# Reading a minibinder interface on a bacterial SCP2 domain

Our target is a bacterial SCP2 domain-containing protein: MTPDVIDTLITELGKSFKKGVFSAQATFYFQMGSHGATATVDGESSAFERGKTVESPDCTCQTSEEMFRKIWFEGYRPGLLDFIGGKIKTNNPLMLQQFLQAFGK

Our starting design is an 85-residue minibinder: SKKEMEKAFKEALKFMKENPEYLSKEDIEALENLRKKPRLSKKDINKAANMLSKAAKLAKKKGDKKMQKVVYILQLYIIYKILAQ

Computed backbone of the complex, before any changes:
Amino acid sequence: MTPDVIDTLITELGKSFKKGVFSAQATFYFQMGSHGATATVDGESSAFERGKTVESPDCTCQTSEEMFRKIWFEGYRPGLLDFIGGKIKTNNPLMLQQFLQAFGK
Amino acid sequence: SKKEMEKAFKEALKFMKENPEYLSKEDIEALENLRKKPRLSKKDINKAANMLSKAAKLAKKKGDKKMQKVVYILQLYIIYKILAQ
């Protein structure tokens, strides 16, 4: 049985958080196909929860599950066309870049 | 293309200058200086992300869809710079 993307995210990304990238609390909602996860980070800690647990997240990110796996687990560095072409839909692409930095991506 | 991204950045900054409640003169100057740098440090990237995130949140709170798009363009420019290095 293949672990779902949310279980993998919670297990693997929580272990790699880099302190100091964020100076204040930031909330993220990731929608990956039919799956969703909420991340809450600040300068010292990160927390991940399955589903949408924050009503107005600072950053939303919608991708296919395949695109998410490529970025976070396979080392794919998103290109500008991924944002312009809609493969990565977000209200705050540079904040998403900060999130990537915080987890060593 | 590079030419299109440079044009879009210049137009977005002009719009920000005309709407000073979103970014200060110092913030706008900082973004212009980042454009000229051949390589952005992690500190440069975080500074840009923080100022642009604050502008994006204000534009959303005010329902200013034009400014939301302008801020999005500025954020894409910084990503373009990151990817070029």
């Amino acid at each position: 049985m293949t672990p779902d993307v949310i279980d993998t995210l919670i297990t693997e990304l929580g272990k790699s958080f880099k302190k100091g990238v964020f100076s204040a609390q930031a909330t993220f909602y990731f929608q990956m196909g039919s799956h969703g996860a909420t991340a809450t980070v600040d300068g010292e800690s990160s927390a991940f929860e399955r589903g949408k647990t924050v009503e107005s997240p600072d950053c939303t990110c919608q991708t296919s599950e395949e695109m998410f796996r490529k970025i976070w687990f396979e080392g794919y560095r998103p290109g500008l066309l991924d944002f312009i072409g809609g493969k990565i839909k977000t209200n705050n692409p540079l904040m998403l870049q900060q999130f990537l930095q915080a987890f060593g991506k | 293309s590079k030419k299109e991204m440079e044009k879009a950045f210049k137009e977005a900054l002009k719009f920000m200058k005309e709407n000073p409640e979103y970014l200060s003169k110092e913030d706008i100057e900082a973004l212009e200086n980042l454009r000229k740098k051949p390589r952005l440090s992690k500190k440069d990237i975080n500074k840009a992300a923080n100022m642009l995130s604050k502008a994006a949140k204000l534009a959303k709170k005010k329902g200013d869809k034009k400014m939301q798009k302008v801020v999005y363009i500025l954020q894409l420019y910084i990503i373009y710079k990151i990817l070029a290095q």

The site centers on a hydrophobic patch, the target's helical residues L80, F83, P93 and L94, bordered by polar N92, Q98 and D58. The binder meets it mainly with helices 3 and 4.

Every structure and binding outcome here comes from computation rather than experiment. Each mutant is built on the best design so far and compared with it, and substitutions always name binder residues.

## K42A and I82V

For binding to the target, K42A with I82V is predicted to be detrimental. Position 42, in helix 3, only grazes target Q101 as either lysine or alanine. In helix 4, valine 82 trades isoleucine's light contacts for a backbone hydrogen bond to target R77. Both side chains shrink, and the new bond apparently doesn't compensate. We keep the starting design.

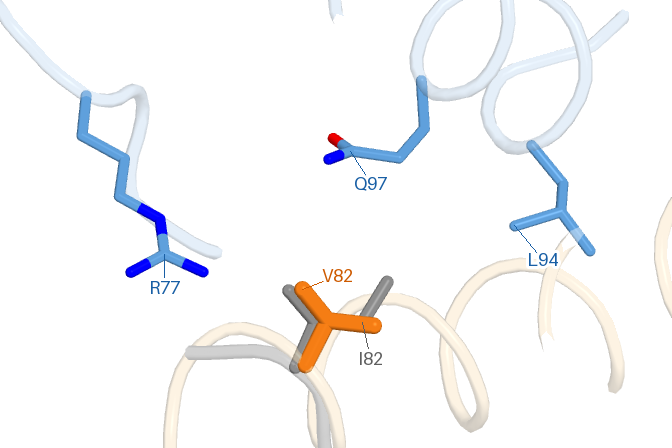
I82V near target R77, L94 and Q97, with the old side chain gray, the new one orange and target residues blue. These views use one predicted model apiece and draw its polar contacts as dashes; the discussion ignores those that don't recur across predictions.

## N46H and I78Y

With N46H and I78Y, we expect binding to decrease. Histidine 46 rests against target V21, which asparagine only brushed, and tyrosine 78 meets target L94 as isoleucine did. But across the interface, binder M5 and Y80 both lose hold of target L80, which may be the cost. We leave these behind.

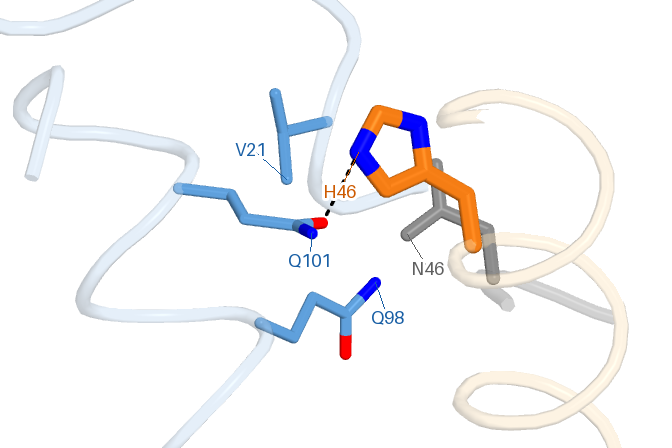
N46H with target V21, Q98 and Q101.

## N46Q, A48P and Y80S

Here's my read on N46Q, A48P and Y80S: a predicted gain in affinity. Glutamine is one carbon longer than asparagine, and from position 46 it reaches the backbone of target G20 and V21 to form hydrogen bonds. Binder N50 also gains a bond to target S23. Proline 48 stays marginal, and serine 80 still contacts target L80.

Anchoring that loop plausibly outweighs some lost helix 4 packing, though we can't separate the three substitutions. All three go forward.

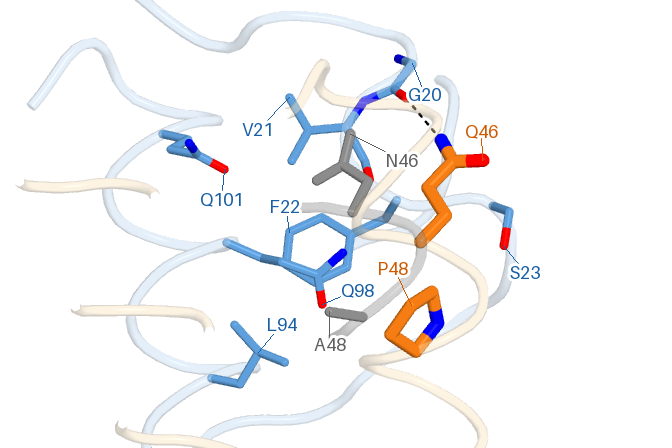
N46Q and A48P with target G20, V21, S23 and L94.

## A49P and I82V

I'd label A49P with I82V as strongly affinity-reducing in the prediction, which gives no reliable bound arrangement. Binder A49 had nestled against target L94 and Q98, while I82 was peripheral. Proline lacks a backbone amide hydrogen and might distort helix 3 at this close contact. Yet proline is tolerated at 48, and I82V has already appeared in a losing mutant. We keep neither.

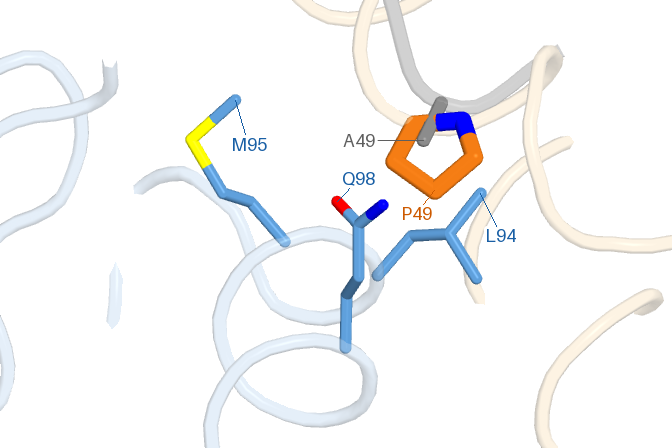
A49P with target L94, M95 and Q98.

## Q75E and I79L

Q75E with I79L is modelled as highly detrimental to binding. Binder Q75 had hydrogen-bonded to target N92 while lying against P93 and L94. Now the binder docks differently, with glutamate at target G79 and L80, and leucine 79 keeping target P93 but exchanging L94 and Q97 for F83. Glutamate cannot donate a hydrogen bond as glutamine can, which may help explain the move. We discard both.

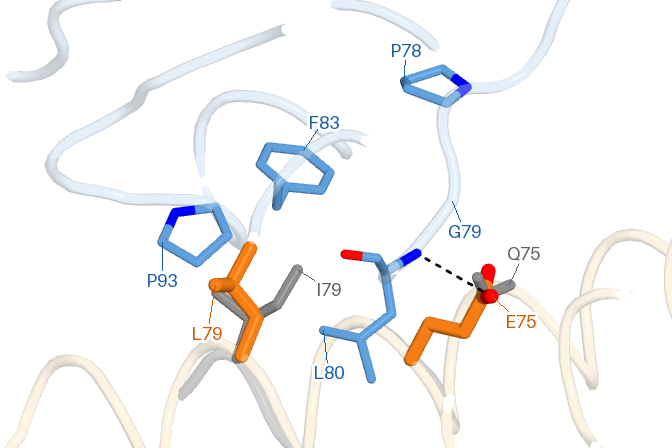
Q75E and I79L with target G79, L80, F83 and P93, the old binder laid onto the new pose.

## S53Y and I78F

Once S53Y and I78F are in, binding is expected to fall sharply. Binder S53 had offered a hydrogen bond to target N92, and I78 had leaned on target L94. With rings at both positions, no trustworthy complex emerges. Crowding is a reasonable guess, and we drop the pair.

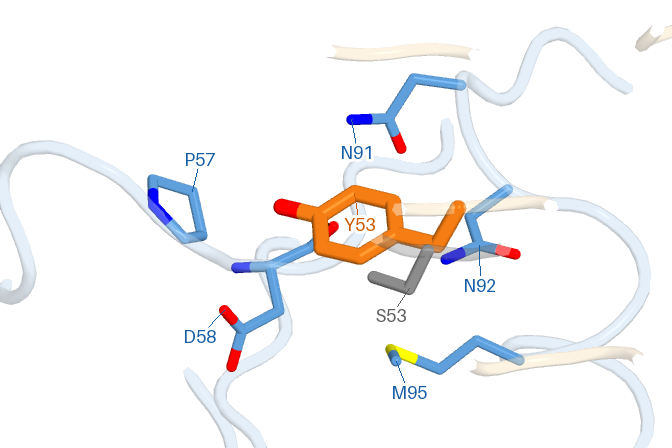
S53Y with target D58, N91, N92 and M95.

## M5I, K42E and Q46S

My read on M5I, K42E and Q46S is a probable loss in affinity. Position 5, in helix 1, stays at the fringe of target L80. Glutamate 42 forms a salt bridge with target K18, replacing lysine's contact with V21. Serine 46, however, seems too short for glutamine's bonds to the target backbone, and an exposed salt bridge may be poor compensation. None is retained.

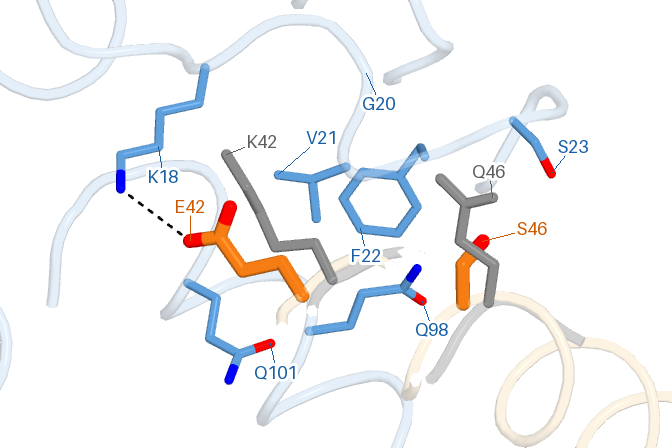
Q46S and K42E with target K18, G20 and V21.

## Q46L, A56R and Q75D

I'd call Q46L, A56R and Q75D affinity-neutral in the prediction, although the binder sits differently. Leucine 46 loses the loop bonds and just skims target I84. Arginine 56 bonds to the backbone of target R77, where alanine had hovered near N91. Aspartate 75 leaves target N92 for G79 and L80, much as glutamate did. A different set of contacts seems to do about as well, so we stay where we are.

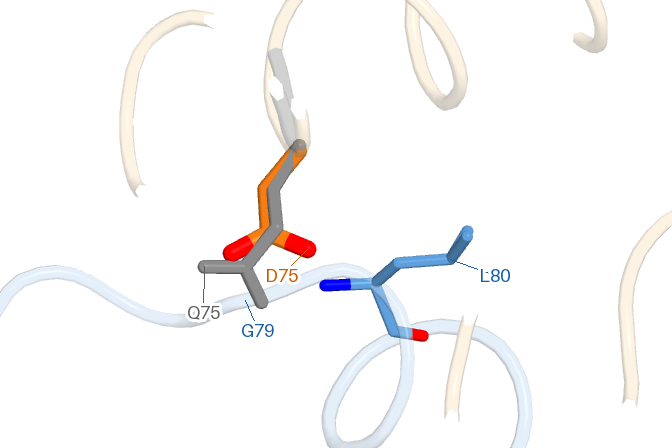
Q75D with target G79 and L80, the old binder laid onto the new pose.

## S53A, A56I and Y72W

For binding, S53A, A56I and Y72W together are predicted to be very detrimental. Alanine 53 still touches target N92 but has no hydroxyl to bond with it. Isoleucine 56 remains marginal. Tryptophan 72 covers target F83 and P93, giving up tyrosine's bond to the F83 backbone. Binder Q46 and N50 also lose their bonds to target G20 and S23, respectively. New contacts form, but the polar network may suffer overall, and we pass.

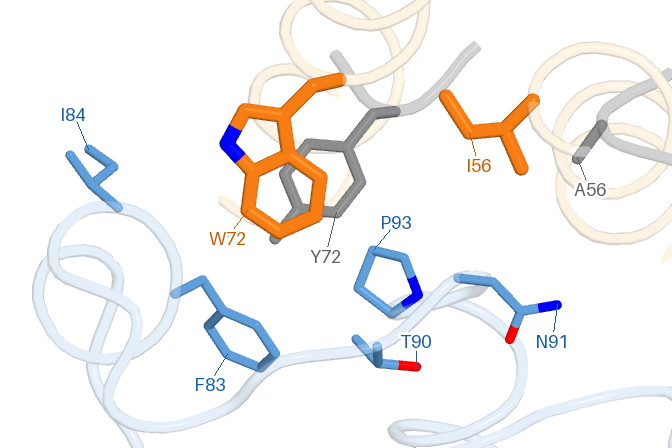
Y72W and A56I with target F83, N91 and P93.

## K42L and L74A

With K42L and L74A, binding is expected to increase. Lysine 42 lay against target V21, whereas leucine settles against Q101. Position 74, in helix 4, has no consistent target contact before or after. An uncharged, helix-friendly leucine may suit this edge, or alanine 74 may act indirectly; the contacts don't settle it. Both join the best design so far.

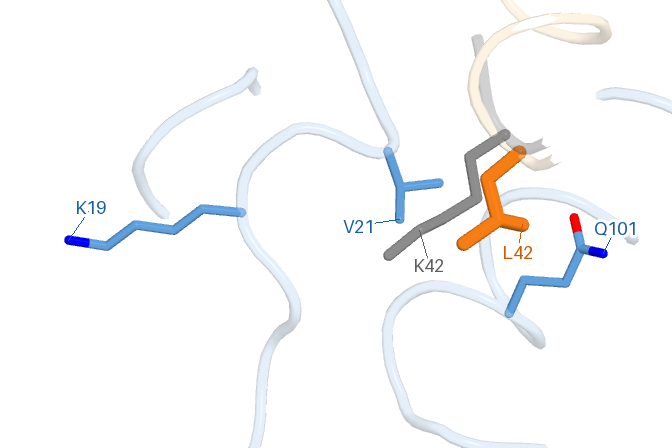
K42L with target K19, V21 and Q101.

## Y72V and I78V

My read on Y72V with I78V: probably a large loss in affinity. The valines keep the same partners, target P93 for position 72 and L94 for 78, while binder L83 loses target R77. Smaller side chains may cover the patch less fully, though the contacts hardly explain so large a drop. Neither stays.

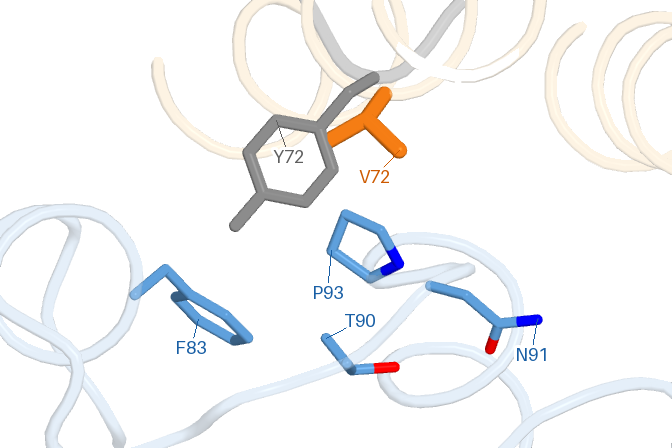
Y72V with target F83, T90, N91 and P93.

## P48N, L76F and I79D

The predicted label for P48N, L76F and I79D is severely affinity-reducing, with no dependable pose. Position 48 was peripheral, but binder L76 lay among target L80, F83, I84 and P93, and binder I79 against P93, L94 and Q97. Burying aspartate's charge on such a greasy surface is likely costly, and phenylalanine may crowd it too. We set these aside.

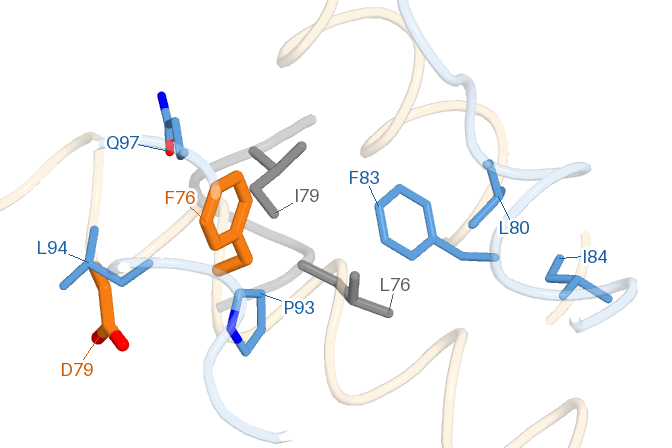
L76F and I79D with target L80, F83, P93 and L94.

## S53L, L76Q and S80L

S53L, L76Q and S80L come out as detrimental to modelled binding, and the binder shifts. Leucine 53 abandons the bond to target N92 for contact with A26 and M95. Polar glutamine 76 keeps only target P93 of its former partners, and the binder's new leucine 80 scarcely reaches target L80. Thinner coverage of the hydrophobic patch is a plausible cause. We keep none.

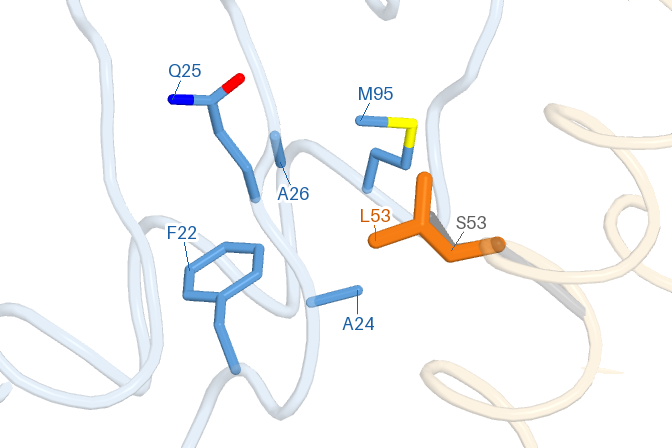
S53L with target A26 and M95, the old binder laid onto the new pose.

## I45S and I82L

Add I45S and I82L, and expected binding decreases. Isoleucine 45 had rested on target L94 and Q98; serine offers just a hydrogen bond to Q98. Leucine 82 is as loosely engaged as isoleucine. Other contacts come and go, but giving up nonpolar surface at 45 may matter most. The pair is dropped.

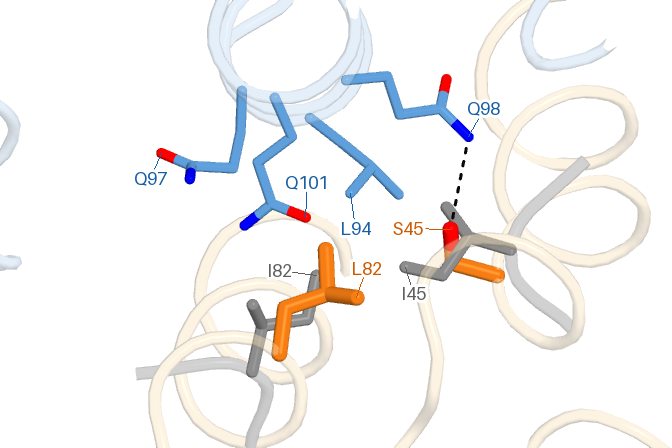
I45S and I82L with target L94, Q97, Q98 and Q101.

## L76I and I78L

Here's how I read L76I with I78L: a likely loss in affinity. These are swaps between isomers, and both positions keep their partners on the hydrophobic patch. Yet binder I45 slips off target L94, and binder L83 off R77. I infer that side-chain branching matters for the fit here. We keep the originals.

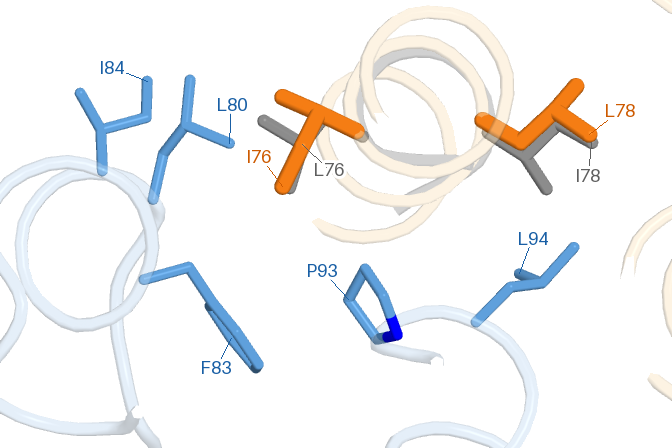
L76I and I78L with target L80, F83, I84, P93 and L94.

## Q75Y and L83Y

I'd mark Q75Y with L83Y as heavily affinity-reducing in the model, which cannot place the binder with confidence. Tyrosine replaces the binder amide that bonded to target N92, and also the leucine that lay against target R77 and G79. Either ring could be too bulky, and neither is carried forward.

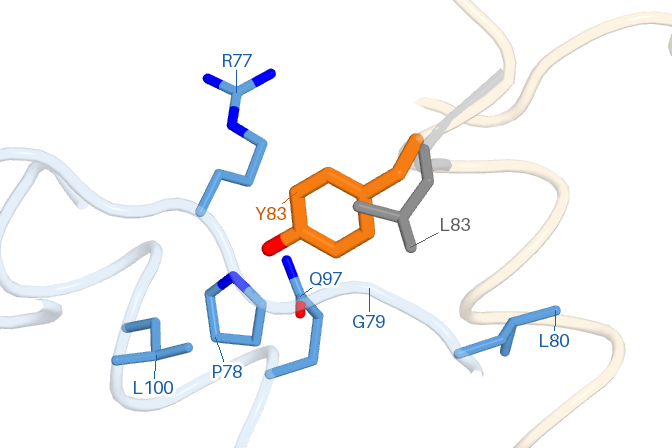
L83Y with target R77, G79 and L80, the variant laid onto the earlier design's pose.

## P48A and I79V

For binding to the target, P48A with I79V is predicted to be beneficial. Position 48 returns to alanine, still only grazing target L94. Valine 79 keeps isoleucine's contacts with target P93, L94 and Q97. Binder L42 moves from target Q101 to V21, and binder Q75 and I82 close in on target N92 and Q97, while I45 and K57 lose packing. A more regular helix or a slimmer side chain could improve the seating. We adopt both.

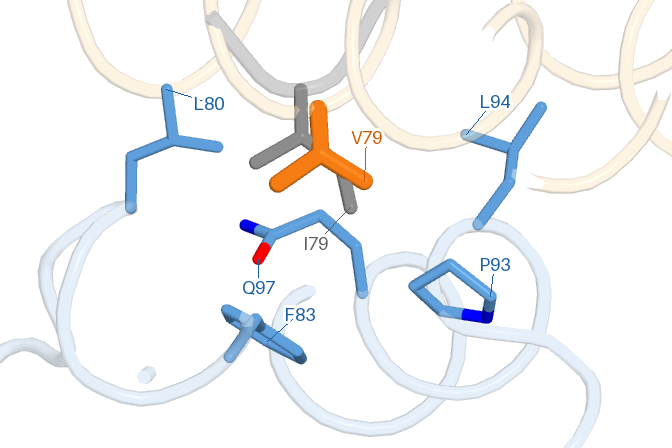
I79V with target P93, L94 and Q97.

## M5Y, A49R and Y72N

With M5Y, A49R and Y72N, we expect weaker binding. Tyrosine 5 adds target I84 to L80. Arginine 49 extends well beyond alanine, touching target F22 and M95 and bonding to Q98 and the V21 backbone. Asparagine 72 keeps target P93 and bonds to the T90 backbone. The richer contacts don't explain the loss, though burying polar groups may carry a price. We decline all three.

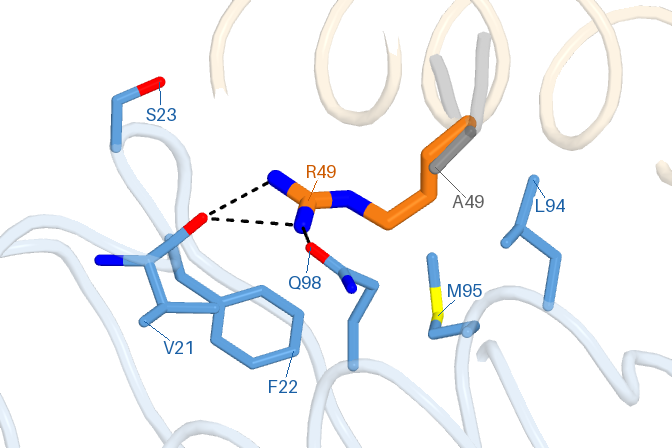
A49R with target V21, F22, L94, M95 and Q98.

## Y72L and I82L

My read on Y72L with I82L: probably no real difference in affinity. Leucine 72 sits on target P93 as tyrosine did, suggesting that a ring isn't essential there. Leucine 82 and binder V79 both loosen from target Q97, with little apparent cost. The best design so far stands.

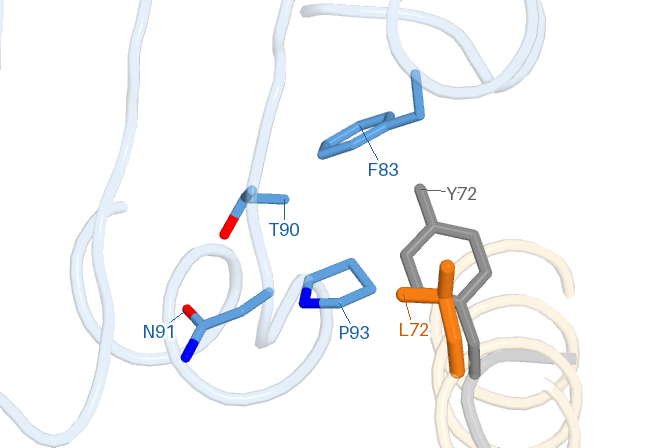
Y72L with target F83, T90, N91 and P93.

## What this target wants

The best design overall carries K42L, N46Q, L74A, I79V and Y80S. Its modelled interface is confident, and it is predicted to bind far better than the start.

Here is its sequence: SKKEMEKAFKEALKFMKENPEYLSKEDIEALENLRKKPRLSLKDIQKAANMLSKAAKLAKKKGDKKMQKVVYIAQLYIVSKILAQ

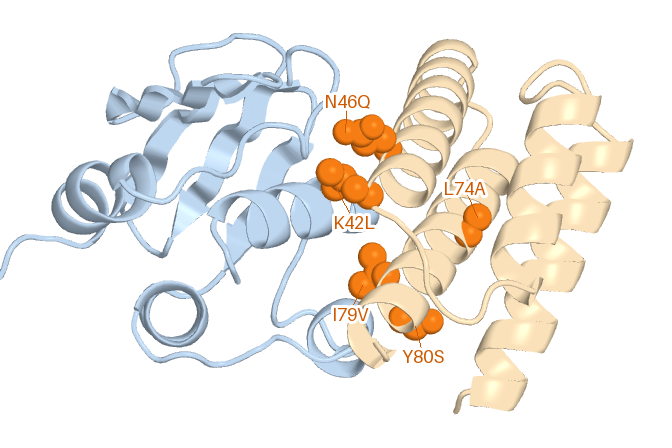
The final complex, with the target pale blue, the binder pale orange and side chains that differ from the start as orange spheres.

Because the substitutions came in groups, our lessons about single positions are inferences. The predictions favor closely fitted aliphatic side chains on helix 4: binder L76 against target F83 and P93, I78 against L94, and V79 against P93, L94 and Q97. Position 72 appears to accept tyrosine or leucine over target P93, and serine suffices at 80.

Around that core, they favor neutral hydrogen-bonding groups: binder S53 and Q75 for target N92, Q46 for the G20 and V21 backbone, and N50 for S23. On helix 3, they also favor leucine at 42, isoleucine at 45 and a small alanine at 49.

They argue against proline at 49, polar or charged replacements at 76 and 79, and new aromatic rings at 53, 75, 76 or 78. Acids at 75 accompany a different pose. Above all, the predictions favor a snug hydrophobic center with well-placed hydrogen bonds at its rim, even over designs that make more contacts.